The target is a type I restriction enzyme R protein N-terminal domain-containing protein from the unclassified Parcubacteria group.

Target sequence: MYNLQQTFQLTGFGIFDFSWVLNDKRDDSEDAQARARAKFYFELLEIYDYPPSRVEFDVIAPGRKIADIVVYSDSAHTKPFLVAQCREDWIRDEVFVVECSELMDMARAMQAAYCVCIAGSRRRIVRLADEEDLRVLPAWQG

Starting nanobody, numbered sequentially along its chain: EVQLVESGGGVVQPGGSLRLSCVASRIDYELYLMAWYRQTPGNQRDWLATITRRGRTHYADSVKGRFTVSRDNAKNTVYLQMNSLRPEDTALYYCRDILFDYWGQGTLVTVSS

Structure prediction before any mutation:
């Protein structure tokens, strides 16, 4: 089973390098969903400055559902801030719409502030308090 | 809609240097996570270097030490400085906005005697 968080902790430039995450060979990998998750994790760290210590993968959510990635506002991982699902770029649009709707319900049940649904170039970022669609996530505010 | 435009490609001798530029078409477009790739005929585009909004850089092993990526936020531009060029660096070079998955048209670099 692939553990993206452990892999990123090992790399700086070691076993897991950015060429795998950023390579334009997305269909060469049999782990397309895992690469999508790794790419979003990379974005959280490198674009938005989210601390790795606040990120957890494969989190069990209410209703026995699994969230791909959860960012917590606390170091004890008790207060979800952001919940994300990352899918393959080839899923149909109608599947993506359902995935986003289900993710919003999950994120509300977890009392998160944001949810992010991604399938390749399609992505939806929602601030849950007012259900506003955003273009980008807020930068980490410490 | 945003377009990325690469420039600075050309013909250079082995051991030479070249500086590529990548400019976003809209003045209000913020460059978040930018990357350089290259492609030879019949192959996929290979990742070379990345620069974050805050200036943090990463390089593929094949170019580390020879290539330097940089950015000028005032000019909304990302650069690739290529030194100690080799014939195997001959390729079409692309810039990419990783966050939004926008690509430039490419600029050709030829390294030959």

Every structure and binding outcome described here comes from computation, and none has been tested by experiment.

The first trial makes the mutation R53->Y in CDR2 of the nanobody, and predicted binding is reduced. In the starting design, which serves as the parent sequence, R53 only grazes the target's I47 and A139. The tyrosine variant cannot be placed on the target with confidence, so its contacts are unknown. So light a touch does not explain the loss, although the arginine's positive charge may be useful near a target surface that includes E46 and D49.

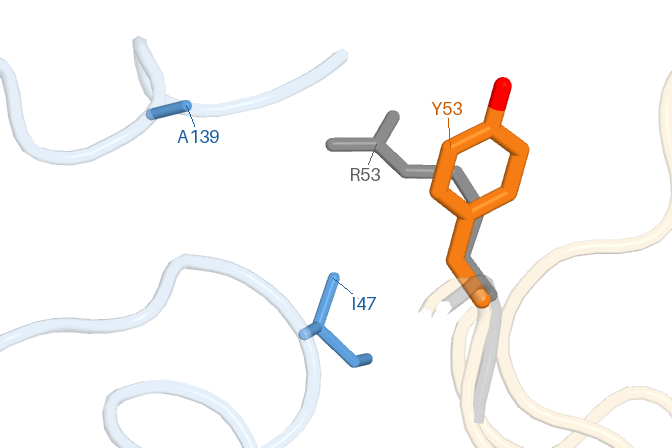
R53->Y laid onto the parent's pose near target I47 and A139, with the old side chain in gray, the new one in orange and target residues in blue. Each close-up shows one of several predicted models, with close polar atoms joined by dashes; the text goes by what most predictions agree on, which may be fewer bonds.

The second trial, R56->N, also in CDR2, is predicted to destabilize the complex. The parent's R56 forms salt bridges with the target's E46 and D49, and no reliable pose emerges once it is replaced. Asparagine can donate hydrogen bonds, but it is short and neutral. The likely inference is that this acidic patch calls for both the reach and the charge of arginine.

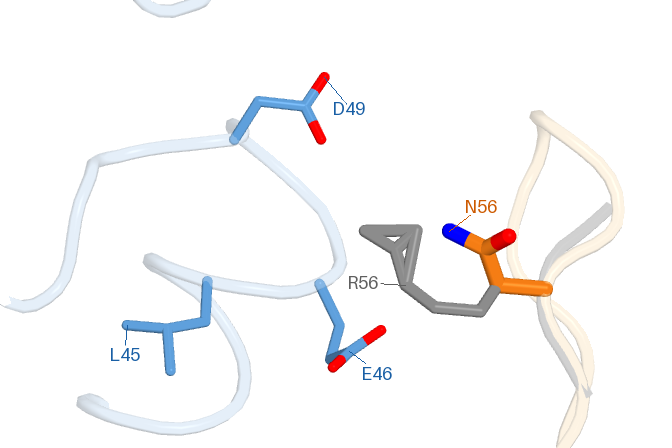
R56->N laid onto the parent's pose, with target L45, E46 and D49.

In CDR3, the third trial makes the mutation L99->I, and predicted affinity falls. The nanobody's L99 rests against the target's I47, while the binding mode of the isoleucine variant is uncertain. The two side chains have the same volume and similar hydrophobicity, which points to shape as the cause. Moving the branch next to the backbone may leave a side chain of this size poorly fitted to the site.

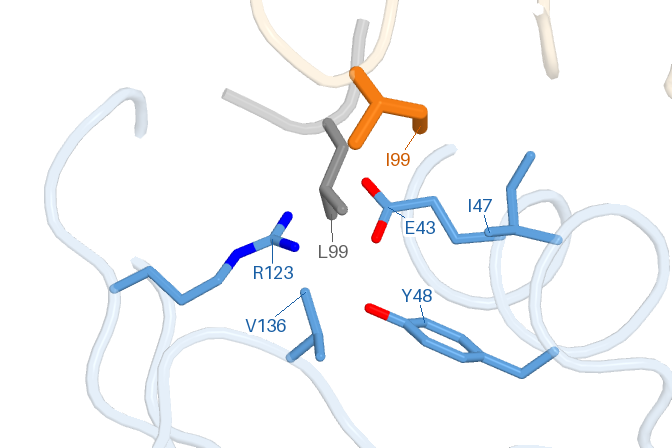
L99->I, with target E43, I47, Y48, R123 and V136.

The fourth trial changes the neighboring CDR3 residue, I98->K, and is predicted to be deleterious. In the parent sequence, I98 lies against the target's L22 and makes a backbone hydrogen bond to the target's K39. The lysine variant gives no dependable model of the complex. Lysine keeps the backbone groups needed for that bond, but it would bring a positive charge beside a leucine and another lysine, probably an unfavorable setting.

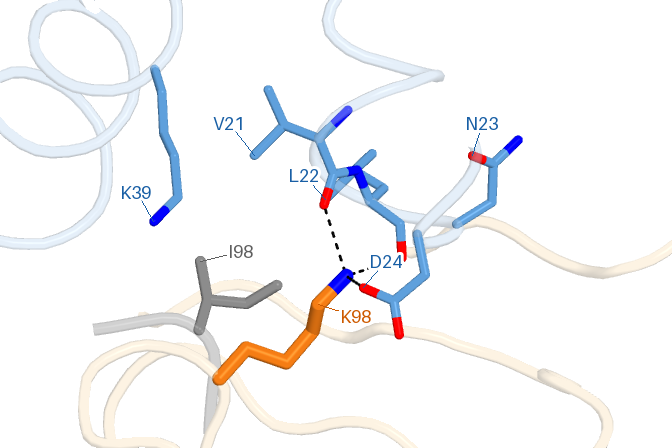
I98->K, with target V21, L22, N23, D24 and K39.

With D101->L in CDR3, the fifth trial, predicted binding is reduced. The nanobody's D101 makes only glancing contact with the target's R26, and the leucine variant has no well-defined position on the target. The contacts offer little explanation. Aspartate may help to shape the loop, or may simply suit a lightly contacted position better than a hydrophobic side chain does.

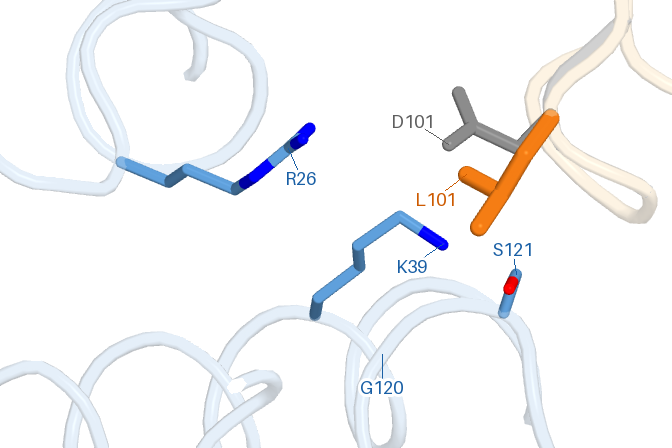
D101->L laid onto the parent's pose, with target R26, K39, G120 and S121.

The sixth trial, I98->T in the nanobody, is predicted to destabilize the complex. Threonine keeps the branching of isoleucine, but it is smaller and carries a hydroxyl. The prediction no longer settles on a pose, and a reasonable reading is that threonine offers too little nonpolar surface to cover the target's L22 as isoleucine does.

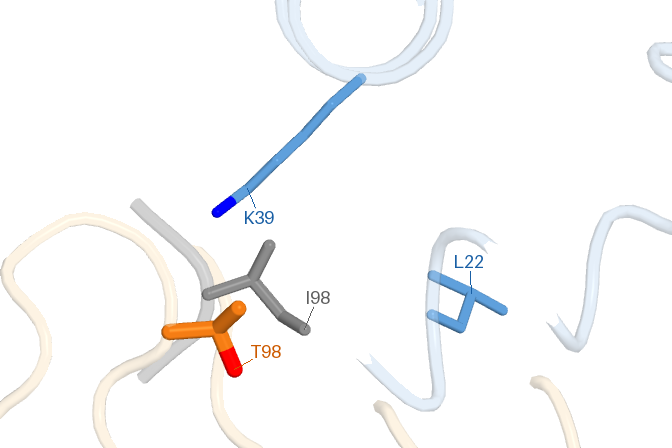
I98->T, with target L22 and K39.

Predicted affinity falls in the seventh trial, which makes the CDR1 mutation Y32->I. The parent's Y32 sits against the target's I47 and V136, and the placement of the variant is unresolved. An aliphatic side chain ought to suit these two partners chemically. The difficulty may instead be geometric, since isoleucine has a shorter reach than tyrosine and crowds its own backbone.

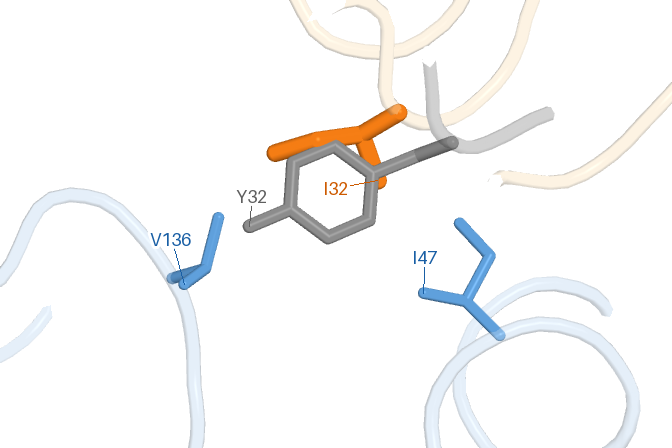
Y32->I, with target I47 and V136.

The eighth trial removes a CDR2 side chain through R53->G, a mutation predicted to be deleterious. The slight contact of arginine with the target's I47 and A139 gives way to a complex that cannot be modelled reliably. Both a large aromatic residue and the smallest residue have now fared worse than arginine here. Their shared lack of positive charge is a possible cause, and glycine may also loosen the loop.

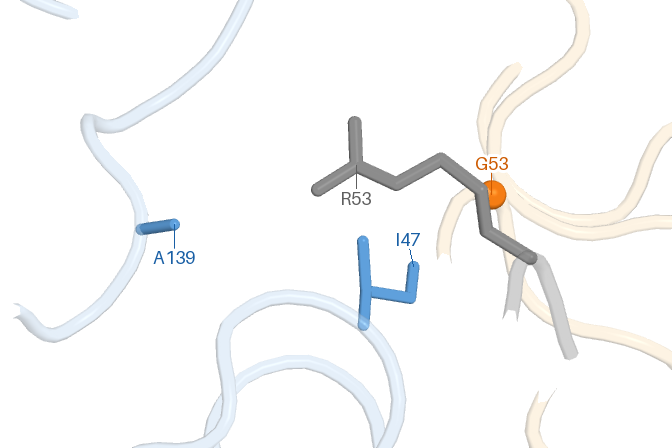
R53->G, with target I47 and A139.

In the ninth trial the nanobody carries I98->G, and predicted binding is reduced. No trustworthy pose is found. Glycine could in principle keep the backbone hydrogen bond to the target's K39, but it has no side chain to lay against the target's L22. Taken with lysine and threonine, it suggests that this position needs substantial nonpolar bulk.

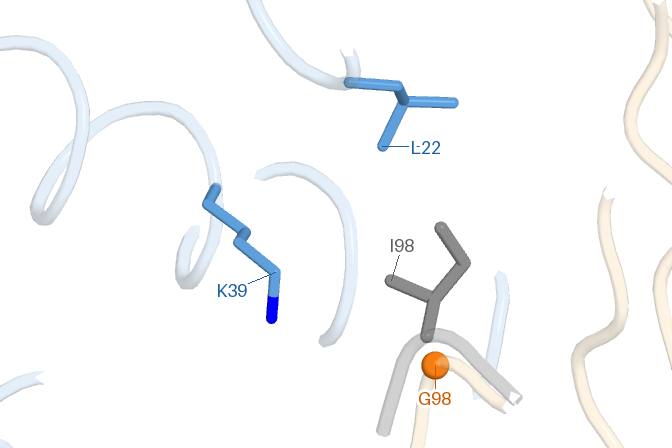
I98->G laid onto the parent's pose, with target L22 and K39.

The tenth trial combines Y32->L in CDR1 with L99->V in CDR3, and predicted binding is improved. The nanobody's L32 keeps the packing that tyrosine had against the target's I47 and V136. Its V99 gives up the leucine's contact with the target's I47 and makes a backbone hydrogen bond to the target's R123. In CDR2, R53 gains a hydrogen bond to the backbone of the target's I47.

Neither mutation is tested alone, so the credit belongs to the pair. Isoleucine was unfavorable at each position, which suggests that exact size and shape matter among these similar side chains. Branching next to the backbone cannot be the whole objection at nanobody position 99, because valine shares it. The double mutant becomes the parent sequence.

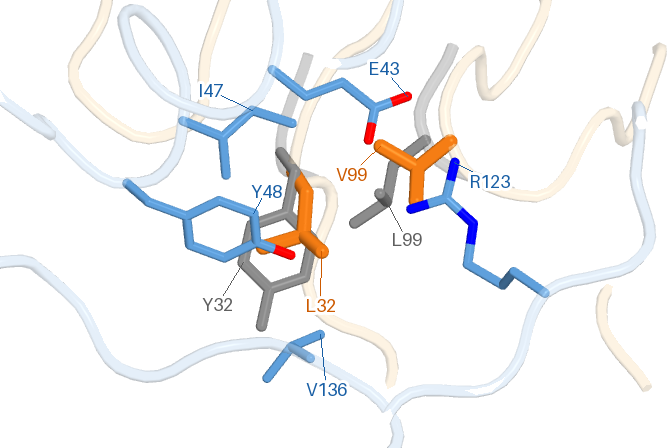
L99->V and Y32->L, with target E43, I47, Y48, R123 and V136.

The eleventh trial, T50->Y in CDR2, is predicted to stabilize the complex. Threonine hardly reaches the target's L22 and F42, whereas tyrosine packs against both, lies along the target's E46 and forms a hydrogen bond with it. The ring appears to fill space over a hydrophobic patch while the hydroxyl serves the acidic residue at its border.

The surrounding interface adjusts. The nanobody's R96 gains a hydrogen bond to the backbone of target V21, and its V99 gains a backbone hydrogen bond to target K39 and packing against target E43. Framework residue W47 loses its packing with target F18 and S19, and the nanobody's R53 loses its recently acquired hydrogen bond. The balance is favorable, and Y50 is carried forward.

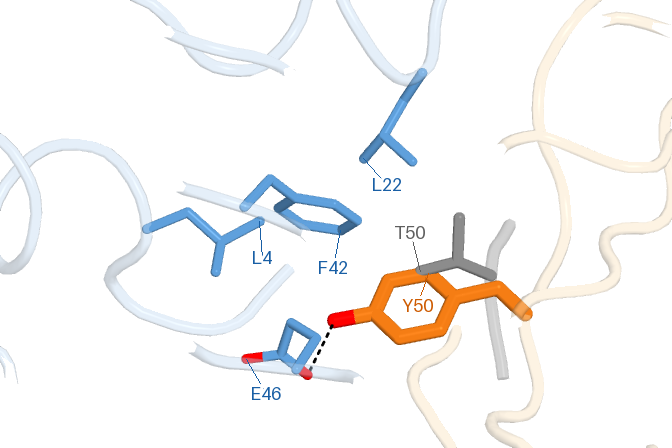
T50->Y, with target L4, L22, F42 and E46.

The twelfth trial makes the CDR3 mutation I98->F, and predicted affinity rises. In the current parent sequence, I98 holds the target only through its backbone hydrogen bond to K39. Phenylalanine preserves that bond and adds packing against the target's V21, L22, K39, F42 and E43. A broad nonpolar ring seems well matched to a pocket lined by hydrophobic residues and the carbon stems of charged ones, in keeping with the poor results for lysine, threonine and glycine. Elsewhere, the target's R135 gains a salt bridge with the nanobody's D28 and packing with its Y29. F98 joins the parent sequence.

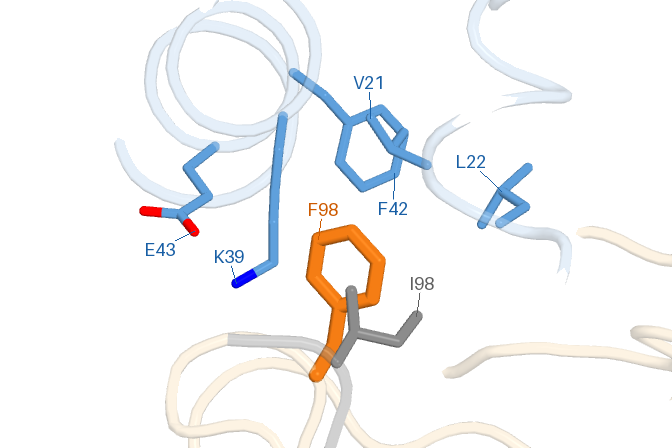
I98->F, with target V21, L22, K39, F42 and E43.

The thirteenth trial pairs Y50->F with F98->H in the nanobody and is predicted to be strongly deleterious. The parent's Y50 packs against the target's L4, L22, F42 and E46 and donates a hydrogen bond to E46, while its F98 occupies the adjoining pocket. The variant cannot be positioned with any assurance. One mutation removes a hydrogen-bonding hydroxyl and the other puts a smaller, more polar ring in a largely nonpolar site. Either could be responsible, and keeping a ring at both positions is evidently not enough.

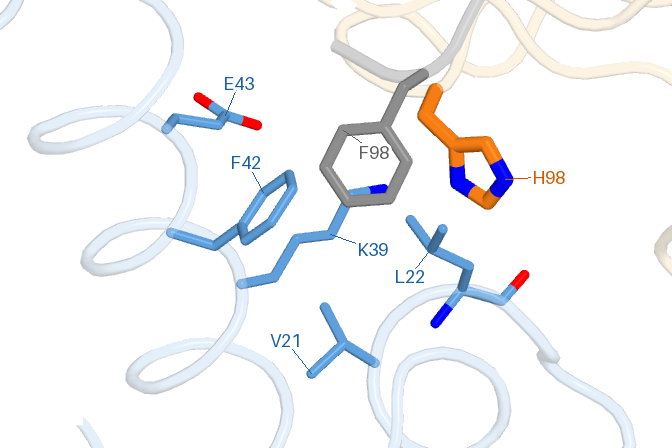
F98->H, with target V21, L22, K39, F42 and E43.

In the fourteenth trial, L33->T in CDR1, predicted affinity falls sharply. The nanobody's L33 packs against the target's F42 and I47, and the threonine variant yields no credible binding mode. A shorter, polar side chain would probably leave a gap over these residues and place a hydroxyl in nonpolar surroundings. Because this is a single mutation, it marks L33 as an important part of the modelled interface.

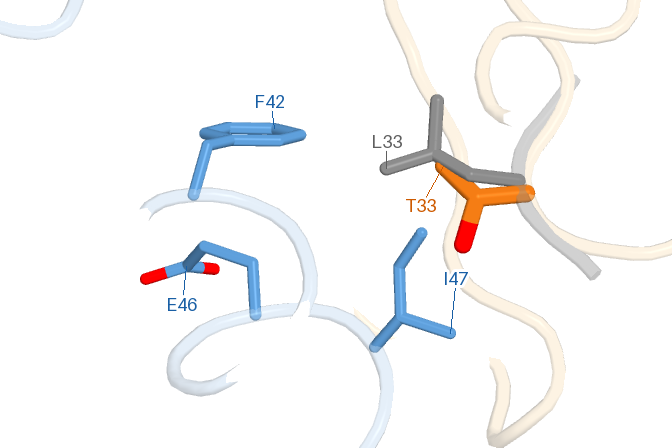
L33->T, with target F42, E46 and I47.

The fifteenth trial alters CDR2 with Y50->H, R56->I and H58->Y, and predicted binding is reduced. Of the tyrosine's contacts, the nanobody's H50 keeps only the packing against target L22. Its I56 makes no persistent contact, forfeiting the salt bridges to target E46 and D49 and a hydrogen bond to the backbone of E46. Its Y58 exchanges a faint contact with target E46 for packing against target Y2.

In CDR3, V99 gains packing with target I47 and F100 with target R135, but these additions do not compensate. The weakened hold on the acidic patch is a plausible cause, consistent with R56->N, though the individual mutations cannot be separated.

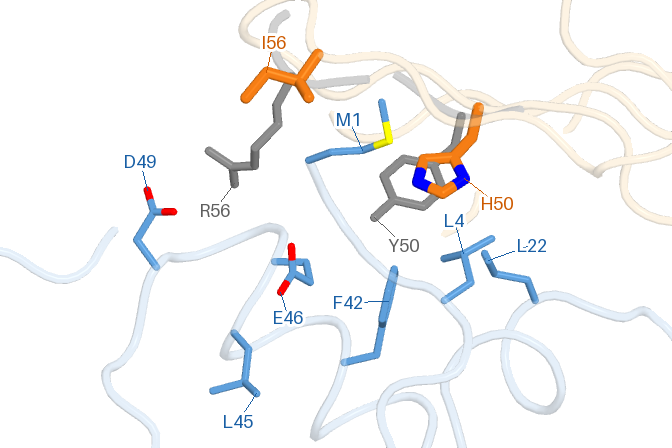
Y50->H and R56->I, with target M1, L4, L22, F42, L45, E46 and D49.

Y50->K and H58->R in CDR2, together with R96->V in CDR3, make up the sixteenth trial, which is predicted to destabilize the complex greatly. The variant's pose is too uncertain to interpret. In the parent sequence, H58 merely brushes target E46, and R96 lies in loose contact with target V21, L22 and K39, so the most visible loss is the ring of Y50. Lysine might pair with target E46, but it would cover target L22 and F42 poorly. The other mutations may contribute as well.

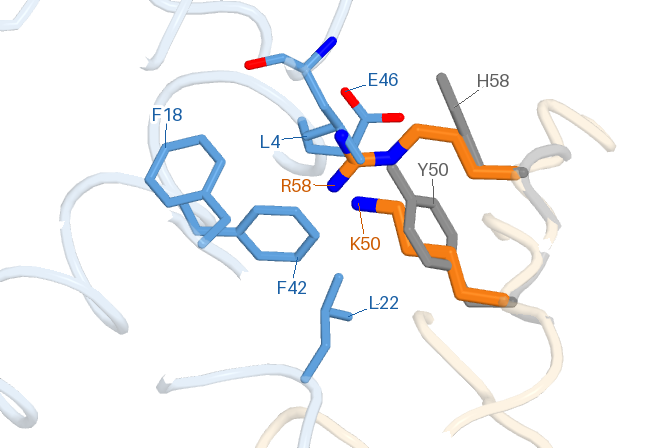
Y50->K and H58->R laid onto the parent's pose, with target L4, F18, L22, F42 and E46.

The seventeenth trial brings together the nanobody mutations Y50->T, V99->I and D101->G, and predicted binding is much reduced. No convincing arrangement of the complex is obtained. Threonine undoes the favorable mutation of the eleventh trial. Isoleucine, already unfavorable in the third, replaces a valine that packs against target E43 and makes backbone hydrogen bonds to target K39 and R123. Glycine replaces an aspartate that only skims target S121, and it may make CDR3 more flexible. Each is a possible liability, and their shares are unknown.

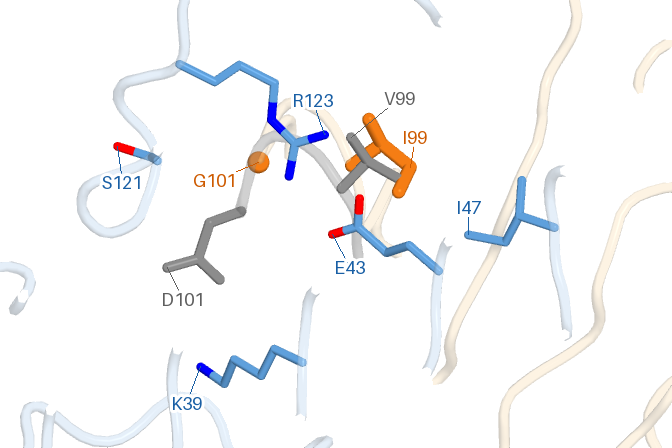
V99->I and D101->G, with target K39, E43, I47, S121 and R123.

The eighteenth trial combines R54->N and H58->N in CDR2 with F98->Y in CDR3, and it is predicted to be beneficial. The nanobody's N54 holds target D49 by a hydrogen bond in place of the arginine's salt bridge. Its N58 packs against target F18, where histidine had only a marginal contact with target E46. Its Y98 still packs against target L22, K39 and E43, loses target V21, F42 and the backbone bond to K39, and gains packing with target I47 and a hydrogen bond to E43.

Around these sites, the nanobody's W47 regains target F18 and its F100 packs against target R135. Its V99 trades packing with target E43 and its backbone hydrogen bonds for packing with target I47. Tyrosine plausibly keeps the bulk that position 98 needs while adding a partner for a carboxylate, but the gain can be assigned only to the three mutations together. All three are kept.

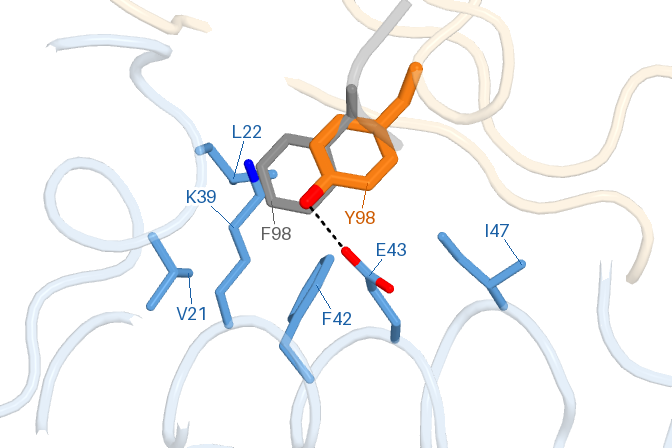
F98->Y, with target V21, L22, K39, F42, E43 and I47.

This variant is the best design overall, differing from the start by Y32->L, T50->Y, R54->N, H58->N, I98->Y and L99->V. Its predicted binding is greatly improved over that of the starting nanobody, although the modelled interface is only moderately confident.

Final nanobody: EVQLVESGGGVVQPGGSLRLSCVASRIDYELLLMAWYRQTPGNQRDWLAYITRNGRTNYADSVKGRFTVSRDNAKNTVYLQMNSLRPEDTALYYCRDYVFDYWGQGTLVTVSS

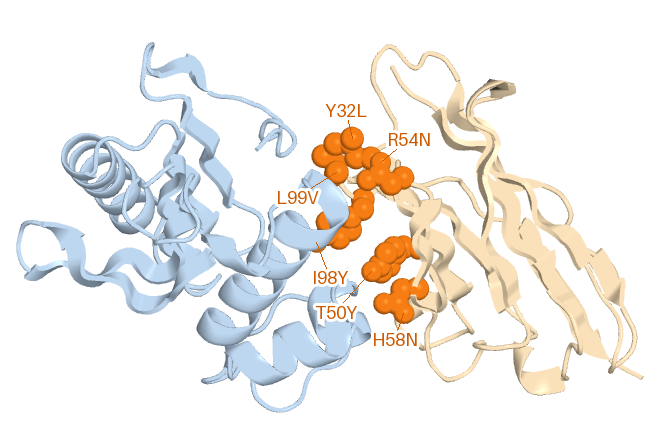
The whole final complex, with the target in pale blue, the nanobody in pale orange and the side chains that differ from the start as orange spheres.

The predictions favor a binder that covers the target's hydrophobic L22, F42 and I47 and supplies hydrogen bonds to the acidic residues beside them. Large aromatic side chains at nanobody positions 50 and 98 have the clearest support, with tyrosines reaching target E46 and E43 in the best design. Leucine is favored at nanobody position 33, and the pair L32 and V99 completes the packing around target I47. The nanobody's W47 and N58 cover target F18, and its F100 rests on target R135 and V136.

For the acidic patch of target E46 and D49, the predictions favor arginine at nanobody position 56. They also favor arginine at position 53, which forms a salt bridge with target D49 in the final model, while asparagine serves at position 54. Nanobody Y37 and R96 bond to the backbone of target L22, and R96 also pairs with target D24. The nanobody's D101 lies close to that same aspartate, a possible repulsion, but neither variant that replaced it was favorable.

In the nanobody, the predictions argue against small or charged residues at position 98, threonine at 33, isoleucine at 32 or 99, and loss of the arginines at 53 and 56. Every variant that gave up Y50 also had reduced predicted binding, though always in company with other mutations.